Nanobody replacements against MsrA

The target is peptide methionine sulfoxide reductase MsrA: MSDASHDDELETATLGGGCFWCVEAVLKELDGVRSVTSGYAGGHVEDPSYEAVCRGETGHAEVVQVAFAPETIAFRDLLEVFFTIHTPTTLNREGPDVGSQYRSAVYYHNDEQRRVVESVIGELEPLYDDDIVTEVEPLETFYPAEEYHQDYFDKNPSDTYCTVNVNPKLSKLREKHAELLA

The starting nanobody, numbered sequentially along its chain, is: QVQLVESGGGLVQAGGSLRLSCAVSGRNIHRMATGWFRQAPGKEREFVAGITPFGGTTYVADSAKGRFTISRDNAKNSVYLQMDSLKPEDTALYYCAAGYLSPDAREDEFADSDYWGQGTQVTVSS

Predicted structure:
């Protein structure tokens, strides 16, 4: 039994599925997820503010960047949770949140991630009445969001937005993926 | 297109009350800072009251504290200003403002709102 740390063998994923508070809150509950950072990716403006992203001026999606231990949770498992907790068939919308920043997106870090996400989407397509519209592109630059946005649900569990929008996604996680919880 | 449409203004006697409404279309107000400004003839536009995004901090200008209350109804996508104990010096054109400001925004940042209504006149007679 080795004492060597395997925490240095982390993989990173960048995923957008609506409001990053919601995606962060869900993915933080998974066994093998070491950190989840809310931010922006997929657009053309450097160092965007949350406000500029909300105005639709940057082309960025709200995303989370996830550091995870692949020996504990595979990228495919992470994607299955991700696709469970958001609606990948609505262009530039997630539930009540309308705007290109709320689009379904996977920004892959390497060719293996690309292949896995395309495989998962292919398996999921028959389950939906509408086409999956998830943007699948290479990651260019990830911009961390302002500190106010990090761990937002943990800091504000009674926030009205959170009680209406995050809690149902957590319930769905617990119902459908209990085996992946920490 | 974001549009802000104020209503509820009018003529009222001193000591009376009015409720201003601002209907917002094209954007969800929950994610926006929303507020009210006013401008009397010959004066600069001044802040009256505001709410930061996500139902956070509420600000009321010193001249209106204890008399005016700002609120929002996310289901109707509307912002309200309840004005009680009105004084002649409250006479002004009242503007609704909405913008993408930080949840930590200070009162003076509401002037940087992205969207402004046309205003509704409030006239308080002595």
């Amino acid at each position: 039994m080795s004492d060597a740390s395997h925490d240095d063998e982390l993989e990173t994923a960048t995923l957008g599925g609506g409001c990053f508070w919601c995606v962060e809150a869900v993915l933080k509950e998974l066994d093998g997820v070491r950190s989840v950072t809310s931010g922006y990716a997929g657009g053309h403006v450097e160092d965007p503010s949350y406000e500029a992203v909300c105005r639709g001026e940057t082309g960025h999606a709200e995303v989370v960047q996830v550091a995870f231990a692949p020996e504990t949770i595979a990228f495919r498992d992470l994607l299955e949770v991700f696709f469970t907790i958001h609606t990948p068939t609505t262009l530039n919308r997630e539930g009540p949140d309308v705007g290109s920043q709320y689009r379904s997106a996977v920004y892959y870090h390497n060719d293996e991630q690309r292949r896995v996400v395309e495989s998962v989407i292919g398996e999921l397509e028959p389950l939906y009445d509408d086409d999956i519209v998830t943007e699948v592109e290479p990651l260019e630059t990830f911009y961390p969001a302002e500190e106010y946005h990090q761990d937002y649900f943990d800091k504000n569990p009674s926030d009205t937005y959170c009680t209406v929008n995050v809690n149902p996604k957590l319930s769905k996680l617990r119902e459908k993926h209990a085996e992946l919880l920490a | 297109q974001v549009q802000l449409v104020e209503s509820g203004g009018g003529l009222v006697q001193a000591g009376g009350s009015l409720r201003l409404s601002c209907a917002v279309s094209g954007r969800n107000i929950h994610r926006m800072a929303t507020g009210w400004f006013r401008q009397a003839p010959g004066k600069e536009r001044e802040f009256v009251a505001g709410i930061t995004p996500f139902g956070g901090t509420t600000y009321v200008a010193d001249s209106a504290k204890g008399r005016f209350t700002i609120s929002r109804d996310n289901a109707k996508n509307s912002v309200y200003l309840q004005m009680d104990s009105l004084k002649p010096e409250d006479t002004a054109l009242y503007y609704c403002a909405a913008g993408y400001l930080s949840p930590d925004a200070r009162e003076d940042e509401f002037a940087d709102s992205d969207y402004w209504g046309q205003g509704t006149q409030v006239t308080v007679s002595s």

Every structure and outcome here is a computed prediction, and none comes from an experiment.

Round 1. Ser102 to Asn, in the nanobody's CDR3, comes out behind the starting design in the prediction. The serine only grazes target Glu51, and with asparagine the complex cannot be placed with confidence. Losing so light a contact hardly explains the result, though a larger polar side chain may sit awkwardly in this part of the loop. The starting design remains the baseline.

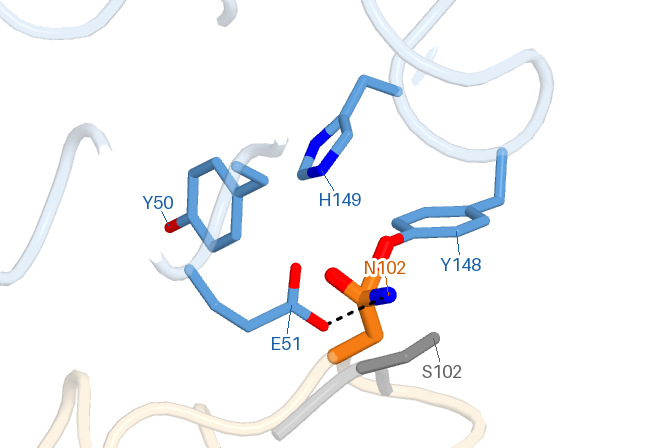
Ser102 to Asn near target Tyr50, Glu51, Tyr148 and His149, with the old side chain in gray, the new one in orange and target residues in blue. Each close-up shows one of several predicted models, with close polar atoms joined by dashes; a bond that most other predictions lack is treated as absent in the text.

Round 2. With Asp114 to Tyr, also in CDR3, predicted affinity falls sharply. The aspartate lies against target Arg55 and forms a salt bridge with it, while the tyrosine variant has no dependable pose. Tyrosine is bulkier and carries no negative charge to pair with the arginine, and either difference could account for the loss. Asp114 stays.

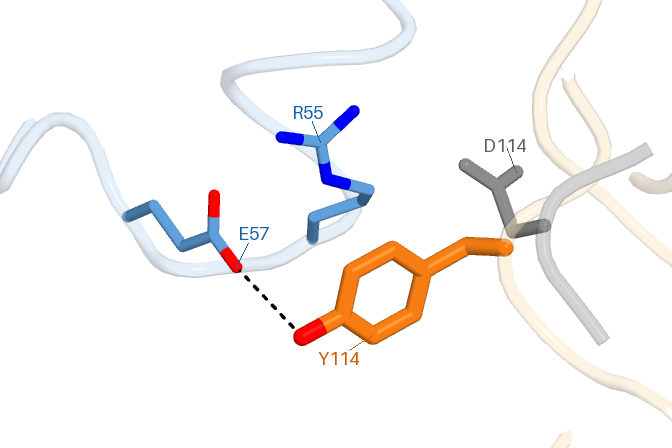
Asp114 to Tyr, shown with target Arg55 and Glu57.

Round 3. Arg31 to His, in CDR1, makes the modelled interaction much stronger. The arginine packs against target Cys19, Tyr102 and Tyr161, hydrogen bonds to Tyr50, Tyr102 and Tyr161, and forms a salt bridge with Asp97. Histidine gives up Cys19 and Tyr102, but still packs on Tyr161, now also meets Trp21, and hydrogen bonds to Tyr50 and Asp97. A compact ring with polar nitrogens plausibly suits this aromatic patch better than a long, flexible, charged side chain, even at the price of a salt bridge. The His31 design becomes the baseline.

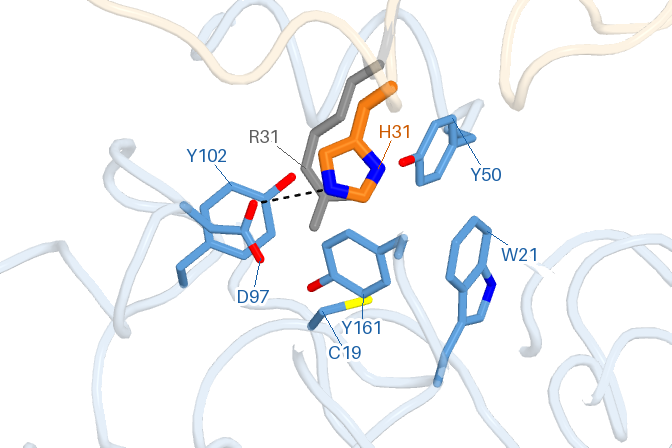
Arg31 to His among target Cys19, Trp21, Tyr50, Asp97, Tyr102 and Tyr161.

Round 4. Gly26 to Val, in CDR1, is expected to give a much weaker binder. The glycine makes only glancing contact with target Val98, and no reliable arrangement emerges with valine. That contact says little about so large a drop. Glycine can adopt backbone angles that a branched residue cannot, so the loop may need it to hold its shape. The replacement is dropped.

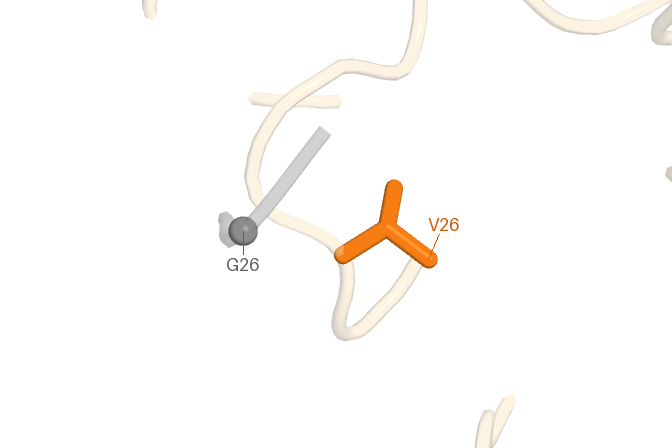
Gly26 to Val, with no target residue near enough to be drawn.

Round 5. Asp114 to Ser lands far behind the baseline in the prediction. Where aspartate packs and pairs with target Arg55, serine leaves the nanobody's placement uncertain. Since serine is small, excess bulk cannot be the trouble this time, and the missing charge becomes the likelier explanation for both it and tyrosine. The baseline keeps Asp114.

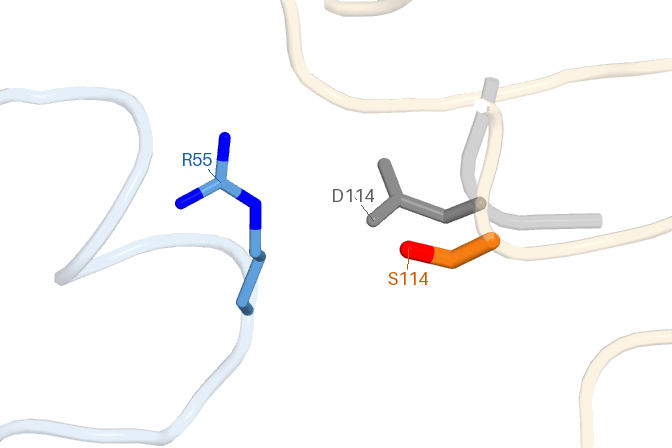
Asp114 to Ser beside target Arg55.

Round 6. The modelled interaction also gets much weaker with Asp114 to Thr, and again there is no trustworthy pose. Threonine is close to aspartate in size and can hydrogen bond, but it cannot form the salt bridge to target Arg55. Polarity alone does not appear to be enough here, and the baseline is unchanged.

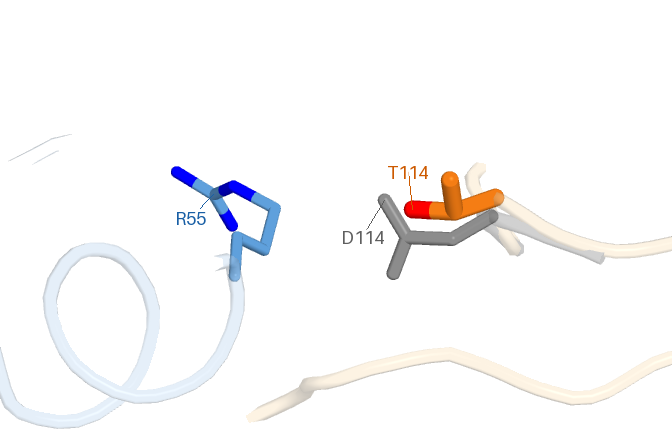
Asp114 to Thr beside target Arg55.

Round 7. Phe54 to Val, in CDR2, brings a steep fall in predicted affinity. In the baseline the phenylalanine nestles against target Trp21, Tyr50, Tyr148 and His149, all of them aromatic. With valine, the prediction does not settle on a binding geometry. Valine is hydrophobic too, but it is short and lacks a flat face, so it probably cannot fill the space between those rings. Phe54 is retained.

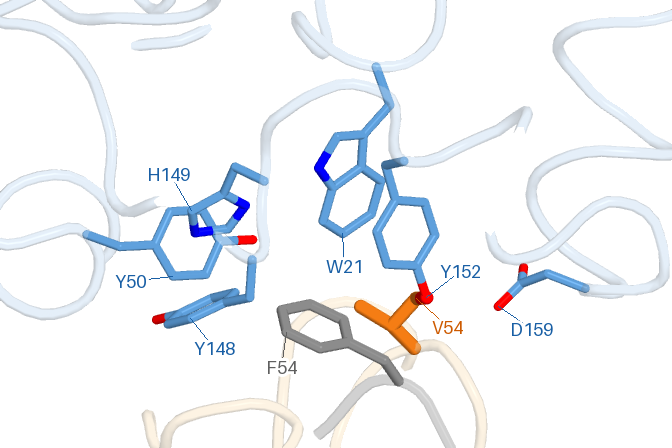
Phe54 to Val, shown with target Trp21, Tyr50, Tyr148, His149, Tyr152 and Asp159.

Round 8. Ser102 to Pro comes out ahead in the prediction. The serine barely reaches target Glu51, whereas the proline ring packs against it. Glutamate has a nonpolar stem behind its charged tip, which can offer such a ring a surface to rest on. Proline also restricts the backbone and may steady CDR3 in a useful shape, something the asparagine of round 1 would not do. Pro102 joins His31 in the baseline.

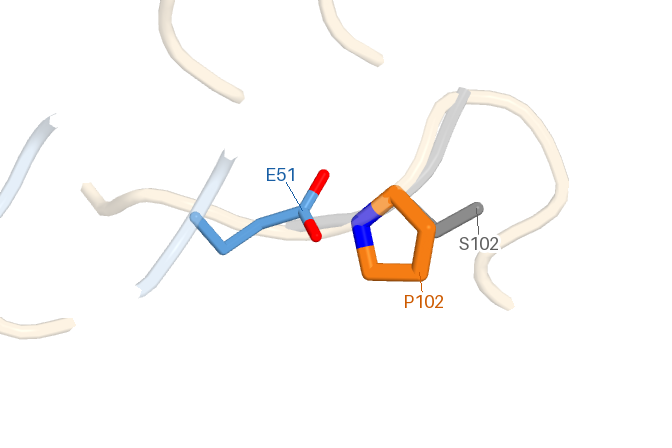
Ser102 to Pro next to target Glu51.

Round 9. Predicted affinity falls with Pro102 to Gly. The proline's packing on target Glu51 gives way to a hydrogen bond from the nanobody's backbone to the same residue. That bond apparently does not make up for losing the ring and loosening the loop. Taken together, serine, asparagine and glycine suggest that this position benefits from proline's rigidity, its packing, or both. Pro102 stays.

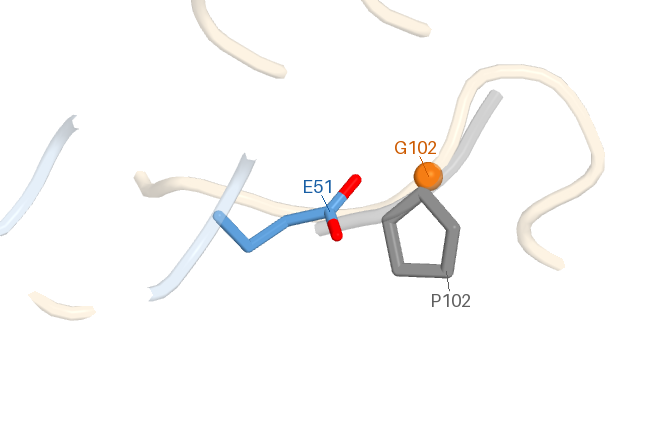
Pro102 to Gly next to target Glu51.

Round 10. Pro103 to Glu, at the neighboring CDR3 position, leaves the modelled interaction about level. Proline packs against target Tyr148, and glutamate does so too, perhaps through the carbons of its stem. This position seems more forgiving than 102, since it accepts both the loss of the ring and a new charge. With no clear gain, the baseline keeps Pro103.

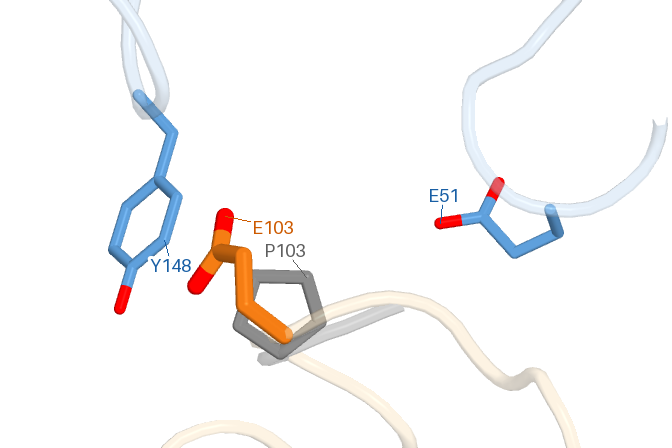
Pro103 to Glu, shown with target Glu51 and Tyr148.

Round 11. Asp114 to Ser, now on the baseline carrying Pro102, is again expected to be a far weaker binder. This time the contacts can be compared directly: aspartate packs on target Arg55 and forms a salt bridge, while serine only brushes it. The gain at position 102 does not cover for that loss, which supports reading the charge pair as an anchor of the interface. The serine is not carried forward.

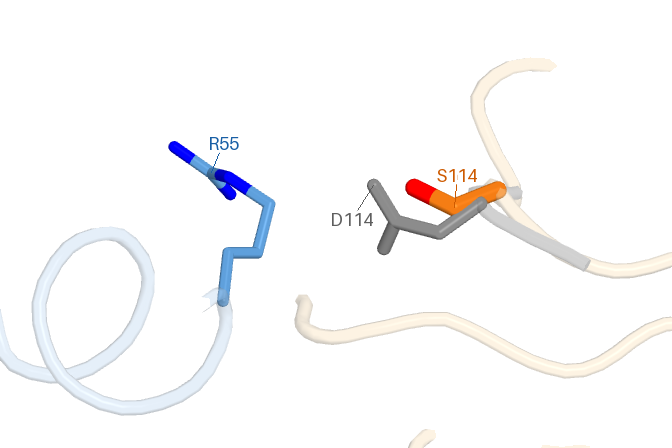
Asp114 to Ser on the Pro102 baseline, with target Arg55.

Round 12. Tyr100 to Arg, in CDR3, weakens the modelled interaction greatly. The tyrosine lies across target Glu51, Cys54 and Arg55, and its backbone hydrogen bonds to Arg55. The arginine variant yields no convincing pose. Although arginine could in principle pair with Glu51, it removes a broad aromatic surface and would bring a positive charge close to Arg55, and either may be responsible. Tyr100 remains in the baseline.

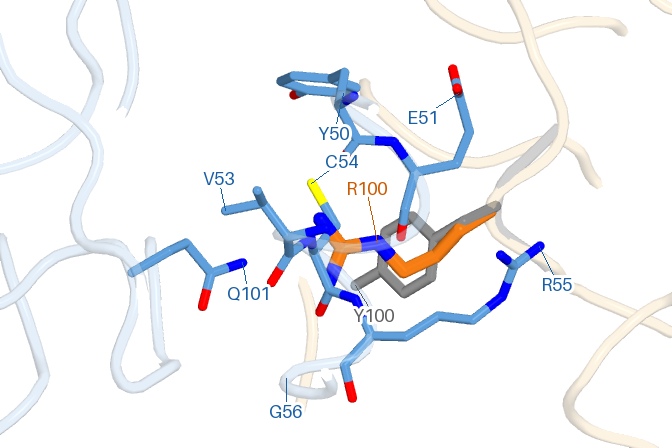
Tyr100 to Arg, with the variant laid onto the earlier design's pose near target Tyr50, Glu51, Cys54 and Arg55.

Round 13. With His30 to Phe, in CDR1, predicted affinity rises. The histidine packs against target Trp21 and Tyr161 and hydrogen bonds to Asp159. Phenylalanine keeps the packing but has no polar group for the hydrogen bond. The likely reading is that a larger, more hydrophobic ring against these aromatic residues is worth more than the polar contact it displaces. Phe30 enters the baseline alongside His31 and Pro102.

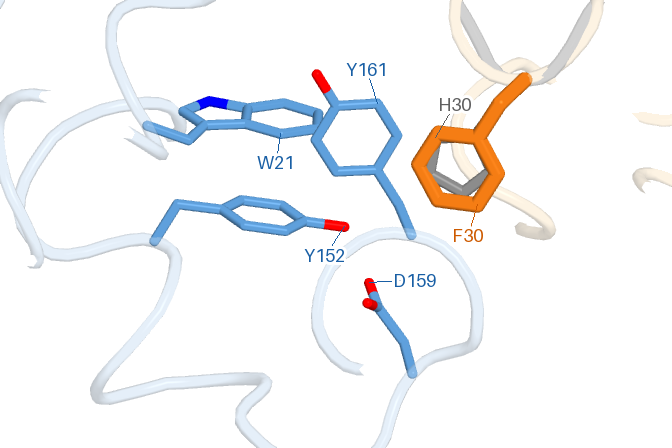
His30 to Phe among target Trp21, Tyr152, Asp159 and Tyr161.

Round 14. Phe54 to Ile falls well behind in the prediction, by a large margin. Isoleucine still packs on target Trp21 and Tyr50 and picks up Tyr152, but it loses the phenylalanine's contacts with Tyr148 and His149. Nanobody His31 also stops packing on Trp21, so the effect reaches into CDR1. Along with the valine of round 7, this suggests that the site needs the reach and flat shape of an aromatic ring, beyond hydrophobicity alone. Phe54 stays.

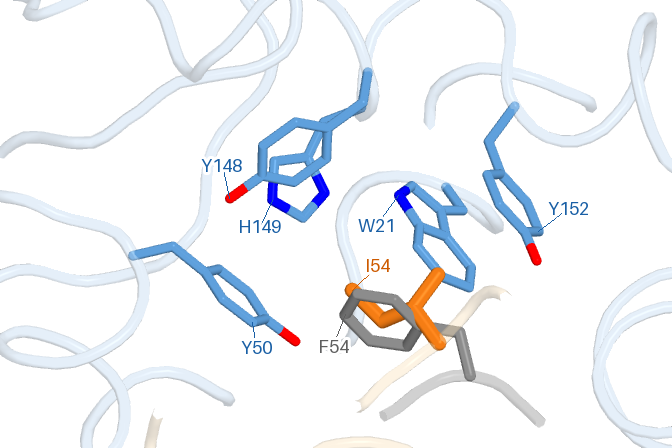
Phe54 to Ile among target Trp21, Tyr50, Tyr148, His149 and Tyr152.

Round 15. Arg106 to Glu, in CDR3, makes essentially no difference to predicted affinity. Neither side chain holds a persistent contact with the target, which is probably why even a reversal of charge has so little effect. The baseline keeps Arg106.

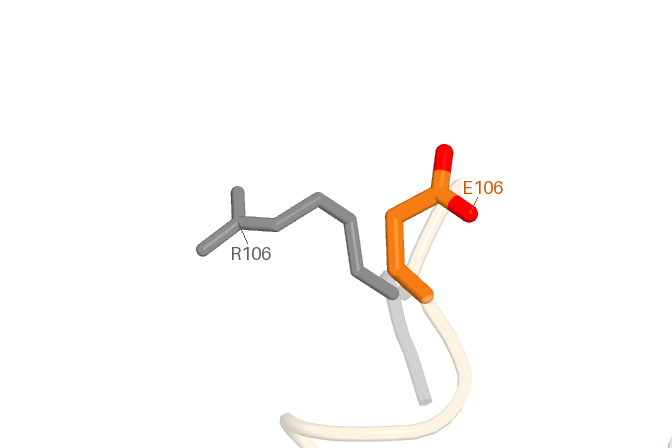
Arg106 to Glu, with no target residue within drawing range.

The best design overall is the baseline from round 13, which carries His30 to Phe, Arg31 to His and Ser102 to Pro. Its interface is predicted with confidence, and it is expected to be a much stronger binder than the starting nanobody.

Its sequence is: QVQLVESGGGLVQAGGSLRLSCAVSGRNIFHMATGWFRQAPGKEREFVAGITPFGGTTYVADSAKGRFTISRDNAKNSVYLQMDSLKPEDTALYYCAAGYLPPDAREDEFADSDYWGQGTQVTVSS

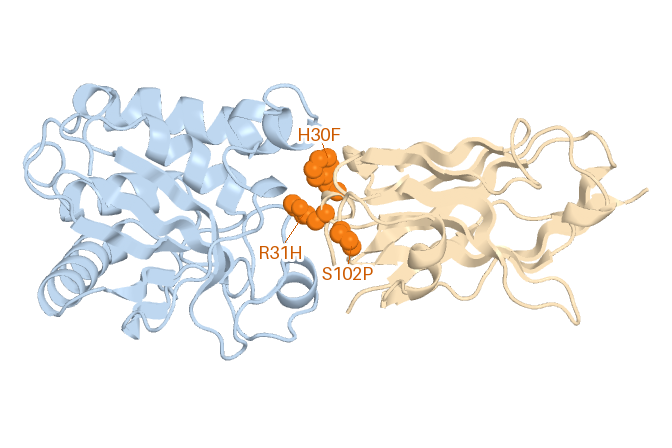
The whole final complex, with the target in pale blue, the nanobody in pale orange and the side chains that differ from the start as orange spheres.

Against MsrA, the predictions favor rings on the target's aromatic surface. Nanobody Phe30 and His31 both pack on target Trp21 and Tyr161, with a nonpolar ring preferred at 30 and, at 31, a compact one that also hydrogen bonds to Tyr50 and Asp97. Nanobody Phe54 reaches target Trp21, Tyr50, Tyr148 and His149. Nanobody Asn28 hydrogen bonds to target Asp97 and framework Asn74 packs on target Thr160, though neither is tested by replacement.

Along the target helix bearing Glu51, Cys54 and Arg55, the predictions favor a tyrosine at nanobody position 100, a proline at 102 against Glu51, and an aspartate at 114 to pair with Arg55. Nanobody positions 103 and 106 each accept glutamate with little predicted effect. The modelled results argue against neutral residues at 114, branched aliphatic side chains at 54, arginine at 31 or 100, asparagine or glycine at 102, and valine in place of Gly26.